Substitutions in a minibinder against a Dinghuibacter silviterrae sigma-70-like protein

The binder covered a surface formed by helices and neighbouring loops of the Dinghuibacter silviterrae sigma-70-like protein, where nonpolar side chains lay among charged ones. All structures and binding effects described here were predicted by computation, and none was measured in a laboratory.

Target sequence: MDMSIQKTPEHDLSDLLTGIRKGDLFAFKKVVALYQDFVNEACFAVLRNKDQAIEAGSRVFQMLWDNRSDISSRTLIKTYLTMAAYEVCKAQRRGSVPETPAIIPREKRTVRR

Starting 70-residue binder: MNFLEFLVKVFKSHKTLREKREYLRELRRYIREAERRGEDSRALRRLLRYLERVLEEEEEEEEEEEEEEQ

Folding the sequences together gives this model.
């Protein structure tokens, strides 16, 4: 019997995250497609308004792209997006600029490059 | 579902104890940084303590199973 295990999205995700860090817009759009519903759900959990959650979710992905230099192939992407959603939604309710999440899934290096 | 319930859902979505531990470590980092900014994070800290207890119980169960198999 064919017990070859399908290659998993985790391998593809690692490549996509590396691409995002390097500015690959195609990789970014794929991550948006994969996580849009997740982010919208997180934003709805904060805002309790569907239209506002969709708008906030858009801003979450803008934040991911703007801070892509902090992303790596080992980033806990769901954790990052969850915290970004919380920050964006809090700022949206205050009418202010959201804070970039401090969650960096892997440690920053001890020496800056 | 509210945001705290969403955070629990994300915790439960992880398949391994290692992944759950990494998730809680990152949540703790976030909470500490939010507190440095002066934000009220009391509900998040309460949730973190709860999930840490849940993880500890799961880790103890795995250790007991390993000892019984030896």
């Amino acid at each position: 019997m064919d017990m070859s295990i399908q290659k998993t999205p985790e391998h593809d995700l690692s490549d996509l995250l590396t691409g995002i860090r390097k500015g690959d817009l195609f990789a970014f759009k794929k991550v948006v497609a994969l996580y849009q519903d997740f982010v919208n759900e997180a934003c709805f959990a904060v805002l309790r308004n569907k239209d506002q959650a969709i708008e906030a979710g858009s801003r979450v992905f803008q934040m991911l792209w703007d801070n892509r230099s902090d992303i790596s192939s080992r980033t806990l992407i769901k954790t990052y997006l969850t915290m970004a959603a919380y920050e964006v939604c809090k700022a949206q309710r205050r009418g202010s600029v959201p804070e970039t999440p401090a969650i960096i899934p892997r440690e920053k290096r001890t020496v800056r490059r | 579902m509210n945001f705290l319930e969403f955070l629990v859902k994300v915790f439960k979505s992880h398949k391994t104890l290692r992944e759950k531990r990494e998730y809680l470590r990152e949540l703790r980092r976030y909470i500490r940084e939010a507190e440095r900014r002066g934000e009220d994070s009391r509900a998040l800290r309460r949730l973190l303590r709860y999930l840490e207890r849940v993880l500890e119980e799961e880790e103890e169960e795995e250790e007991e199973e390993e000892e019984e198999e030896q």

Each design was compared with the parent sequence, meaning the best design up to that point. Substitutions always refer to the binder.

Design 1. F6Q replaced a phenylalanine in the binder's first helix that packed against target Phe38, Glu41, Ala42 and Thr82. The predicted strength of binding fell sharply. No reliable bound arrangement emerged, probably because a polar amide was a poor substitute for a ring in this largely nonpolar site.

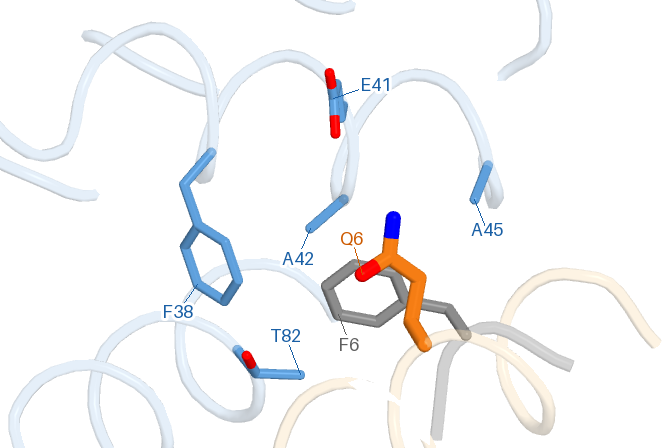
F6Q beside target Phe38, Glu41, Ala42 and Thr82, with the old side chain gray, the new one orange and target residues blue. In every panel, a dashed line is a polar contact in that particular model; the description keeps to bonds found in a majority of the models.

Design 2. E26P replaced a second-helix glutamate lying against target Leu76, Thr79 and Ile103. Swapping in proline left a much weaker predicted binder. Pro26 kept Thr79 and Ile103 but lost Leu76, and binder Met1 lost its backbone hydrogen bond to target Arg48. Proline, which lacks a backbone NH, probably strained the helix.

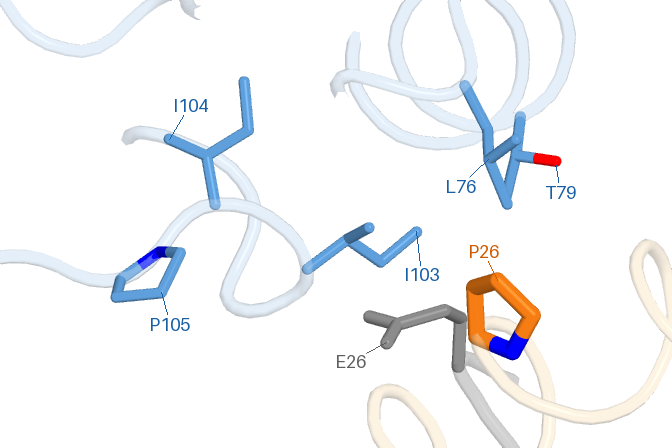
E26P near target Leu76, Thr79 and Ile103.

Design 3. L7I altered a first-helix leucine that only grazed target Thr82 and Met83. The variant behaved as a compromised binder in the prediction. Ile7 made no lasting target contact, and binder Ser13 lost its hydrogen bond to target Lys78. Branching near the backbone may have disturbed the helix's seating.

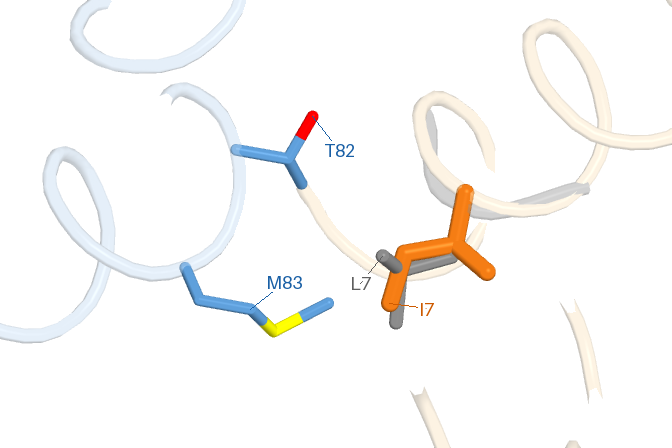
L7I near target Thr82 and Met83.

Design 4. N2S and R37Q were introduced together. Loop residue Asn2 brushed target Ala45 and Arg48, while second-helix Arg37 formed a salt bridge with target Glu87, packed against Glu99 and lay near the like-charged Lys90. The pair was predicted to destabilize binding. Ser2 kept the light contacts, Gln37 made no steady ones, and the binder shifted, with its Ser13 losing a hydrogen bond to target Lys78 and its Tyr30 one to Glu87. The lost salt bridge may have contributed, but neither substitution was isolated.

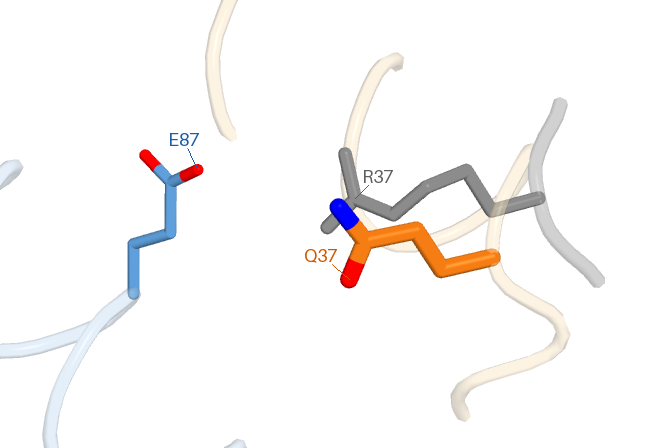
R37Q near target Glu87, with the old binder superimposed on the new pose.

Design 5. Y23R replaced a second-helix tyrosine resting on target Thr79. It made predicted binding far weaker. The complex could not be modelled with confidence, suggesting that a flexible, charged chain could not supply the ring's packing.

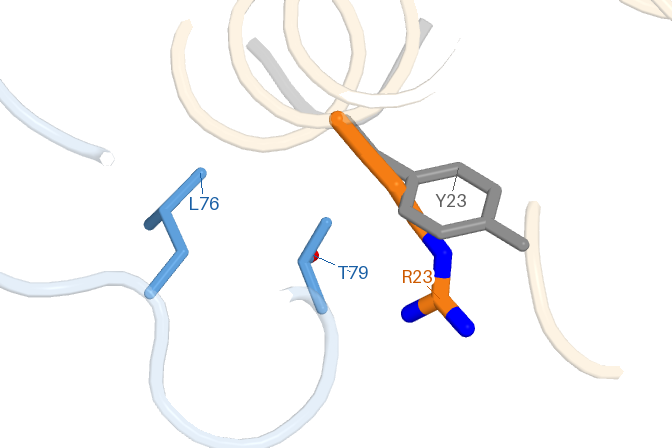
Y23R near target Leu76 and Thr79, with the variant superimposed on the parent's pose.

Design 6. L27Y changed a second-helix leucine in contact with target Met83. For this variant, the computed strength of binding shrank. Tyr27 still met Met83, while binder Tyr30 gained a hydrogen bond to target Lys90 and left Ile103. The larger ring may have crowded its neighbours.

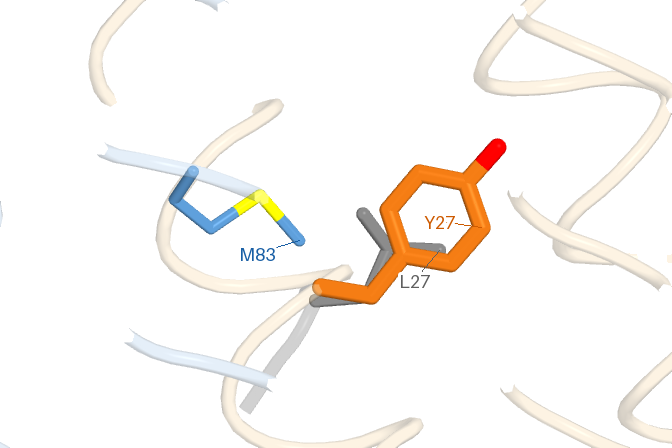
L27Y beside target Met83.

Design 7. F6I returned to the binder ring that contacted target Phe38, Glu41, Ala42 and Thr82. Swapping in isoleucine was expected to leave a far weaker binder. As with glutamine, no dependable pose was found, so nonpolar character alone was apparently insufficient.

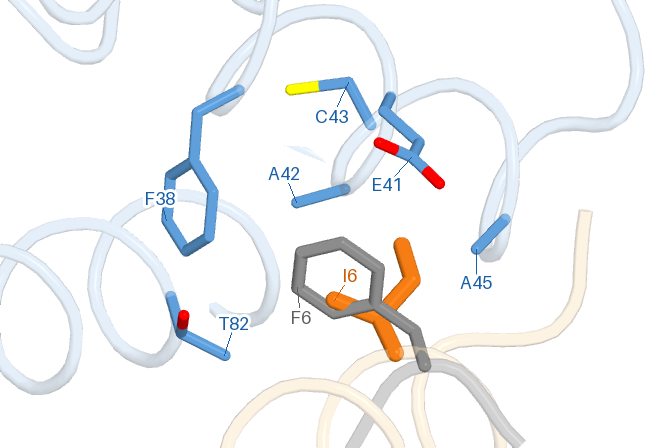
F6I near target Phe38, Glu41, Ala42 and Thr82, with the variant superimposed on the parent's pose.

Design 8. H14F replaced a loop histidine that had no consistent target contact. The variant was modelled as an improved binder and became the parent sequence. Phe14 packed against target Lys78, although binder Tyr30 lost contact with Ile103. The ring probably added nonpolar contact along the lysine's hydrocarbon stem.

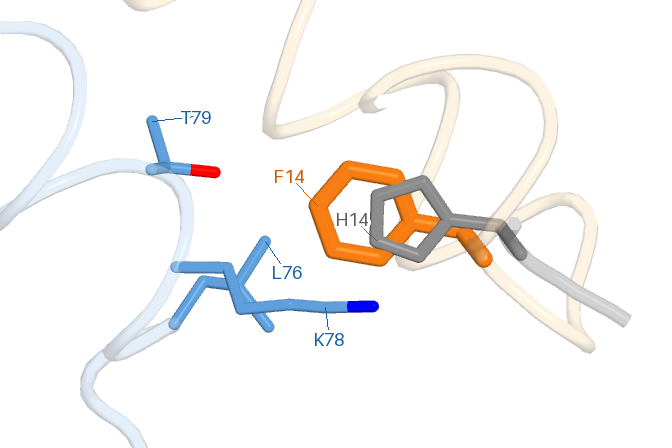
H14F near target Leu76, Lys78 and Thr79.

Design 9. V10N changed a first-helix valine that lay against target Phe38. The computed effect on binding was strongly destabilizing. Asn10 retained Phe38 and hydrogen-bonded to target Thr82, but binder Ser13 and Phe14 both lost Lys78. One new hydrogen bond apparently did not repay the cost of placing an amide against a nonpolar surface.

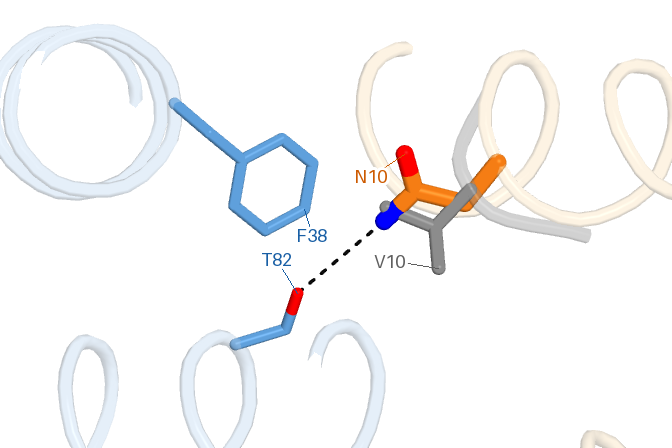
V10N beside target Phe38 and Thr82.

Design 10. F6V placed valine where the binder's phenylalanine touched target Phe38, Glu41, Ala42 and Thr82. It made predicted binding weaker. Val6 reached only Phe38 and Ala42, suggesting that the ring's breadth mattered. The contacts did not explain why valine was less damaging than isoleucine.

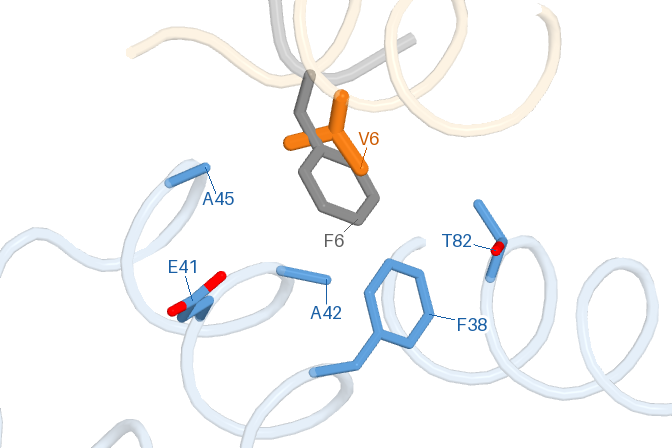
F6V near target Phe38, Glu41, Ala42 and Thr82.

Design 11. F3Y was combined with L27F. First-helix Phe3 packed against target Ala45, Val46, Thr82 and Tyr86, and Leu27 against target Met83. The expected strength of binding declined. Tyr3 kept only Val46 and Tyr86, while Phe27 stayed on Met83. The added hydroxyl may have displaced the ring at position 3, or position 27 may again have been too bulky; the effects could not be separated.

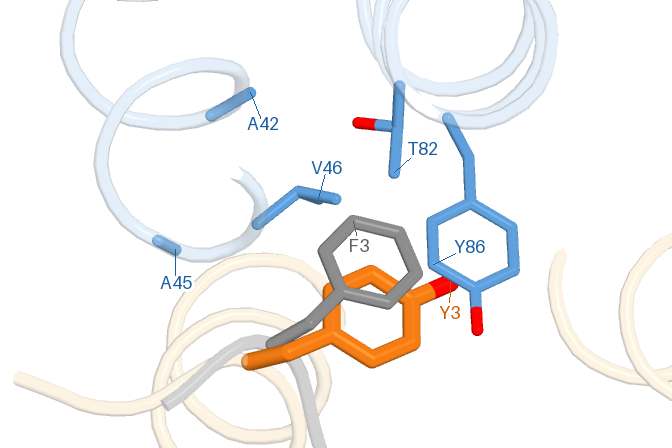
F3Y near target Ala45, Val46, Thr82 and Tyr86.

Design 12. E26Q was combined with R37L. In this parent, Glu26 touched target Thr79, and Arg37 formed salt bridges with target Glu87 and Glu99 near Lys90. The swaps left an about equally good predicted binder, which was not retained. Gln26 packed against Thr79 and Ile103, whereas Leu37 had no steady partner. Neither charge appeared essential, although opposing effects could have cancelled.

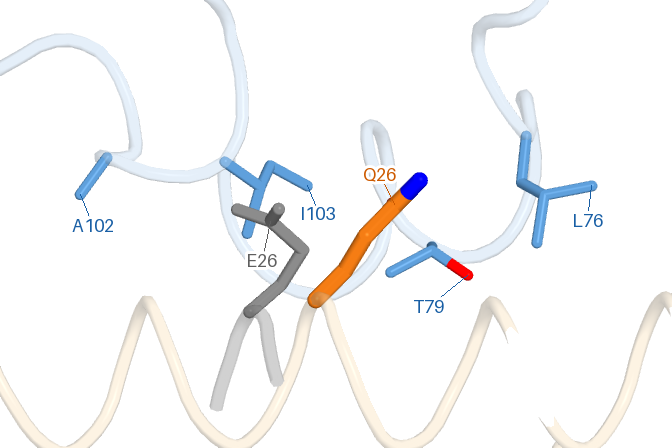
E26Q near target Leu76, Thr79 and Ile103.

Design 13. E19D shortened a second-helix glutamate that scarcely reached target Leu76. The variant behaved as an improved binder in the prediction and became the parent sequence. Asp19 packed against Leu76 but also lay near the like-charged target Glu10. A closer fit may have outweighed the repulsion, though the contacts gave no clear explanation.

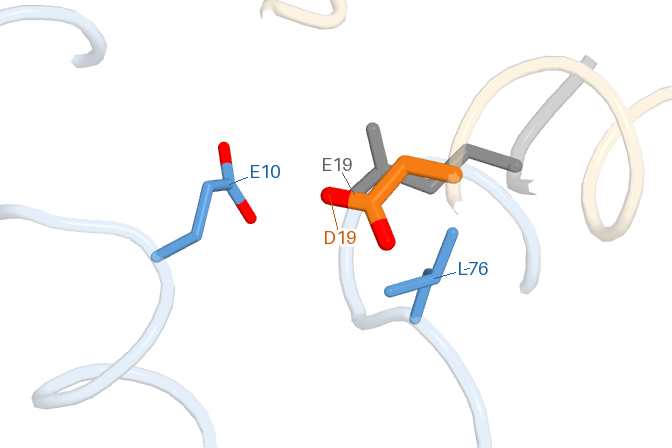
E19D near target Glu10 and Leu76.

Design 14. K15A truncated a loop lysine with no stable target contact. It was computed to be roughly neutral for binding and was not kept. Ala15 likewise had no partner, consistent with a peripheral position, and the loss of binder Met1's hydrogen bond to target Arg48 carried no evident cost.

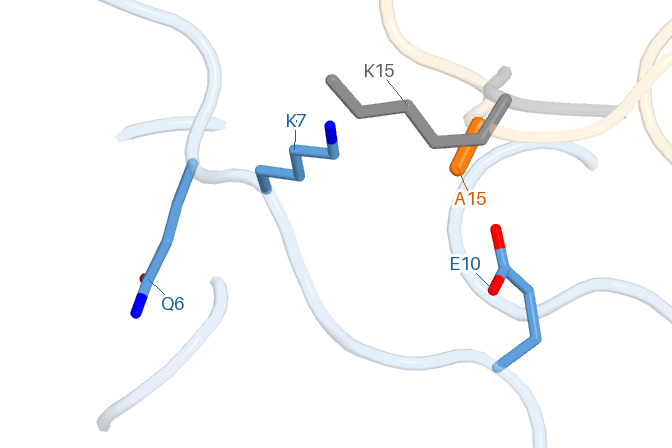
K15A with target Gln6, Lys7 and Glu10.

Design 15. K9Q replaced a first-helix lysine that formed a salt bridge with target Glu41. It made little difference to predicted binding, and the parent was unchanged. Gln9 had no lasting target contact, so the bridge probably contributed little, as is common for charge pairs exposed to water.

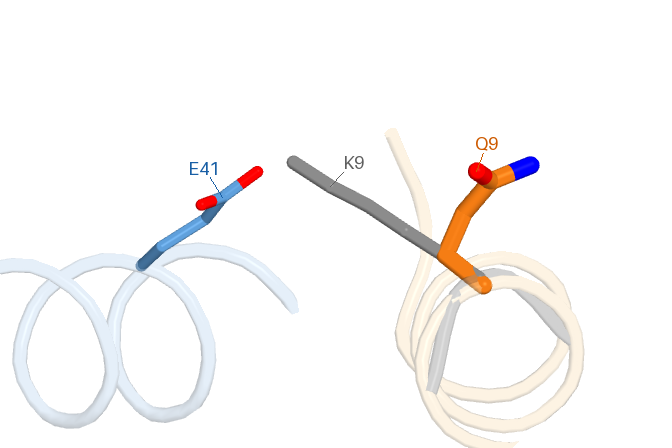
K9Q near target Glu41.

Design 16. E22Q and R29A were made together in the second helix. Glu22 only skimmed target Arg74 and Leu76, and Arg29 target Ala102 and Ile103. The predicted strength of binding grew, and both substitutions entered the parent sequence. Gln22 packed against Leu76 and Ala29 against Ile103. Between them, binder Glu26 gained packing on target Leu76 and hydrogen bonds to its backbone and to Thr79, while binder Asp19 left Leu76. The helix may have settled closer, but neither substitution could be credited alone.

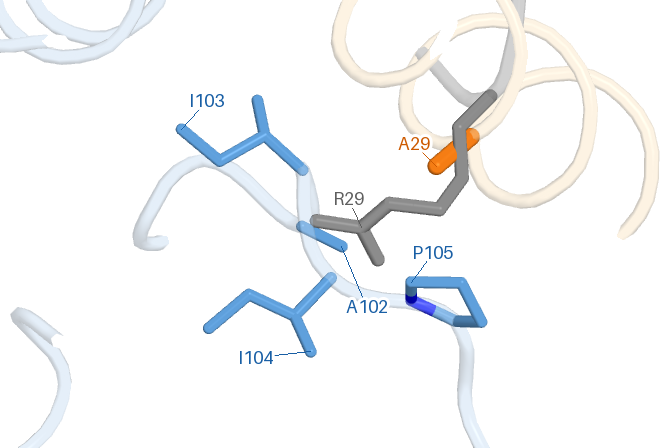
R29A near target Ala102, Ile103, Ile104 and Pro105.

Design 17. S13E replaced a first-helix serine hydrogen-bonded to target Lys78. Swapping in glutamate left a predicted binder about as good as the parent, and it was not adopted. Glu13 formed a salt bridge with the same lysine, apparently trading one polar interaction for another of similar worth.

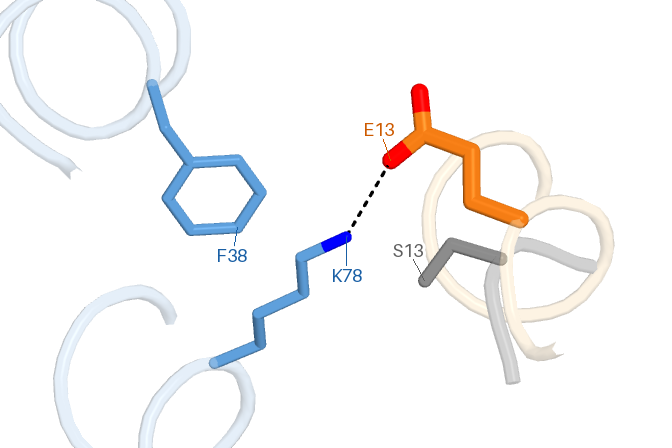
S13E near target Phe38 and Lys78.

Design 16 was the best overall, carrying H14F, E19D, E22Q and R29A. Its interface was modelled with confidence, and its predicted binding was far better than that of the starting binder.

Final sequence: MNFLEFLVKVFKSFKTLRDKRQYLRELRAYIREAERRGEDSRALRRLLRYLERVLEEEEEEEEEEEEEEQ

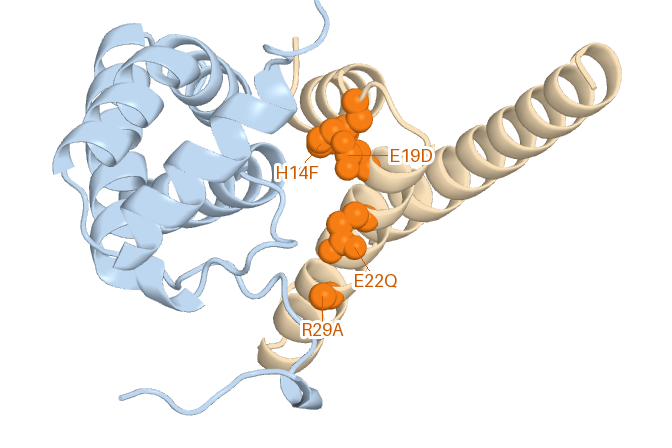
The final complex, with the target pale blue, the binder pale orange and side chains differing from the start shown as orange spheres.

The predictions favored a nonpolar core on the target's helices: binder Phe6 and Val10 against target Phe38, Tyr23 on Thr79 and Leu27 on Met83. Binder Phe3 and Tyr30 also packed broadly, both reaching target Met83 and Tyr86, although neither was tested alone. At the margin, the predictions favored Phe14 against target Leu76 and Lys78, the shorter acid at position 19, and Gln22 with Ala29 flanking a Glu26 hydrogen-bonded to the target. Salt bridges at positions 9 and 13 offered little predicted advantage, and the value of those at 37 remained uncertain. The predictions argued against polar or smaller residues at 6, asparagine at 10, arginine at 23, isoleucine at 7, proline at 26 and tyrosine, perhaps any large ring, at 27.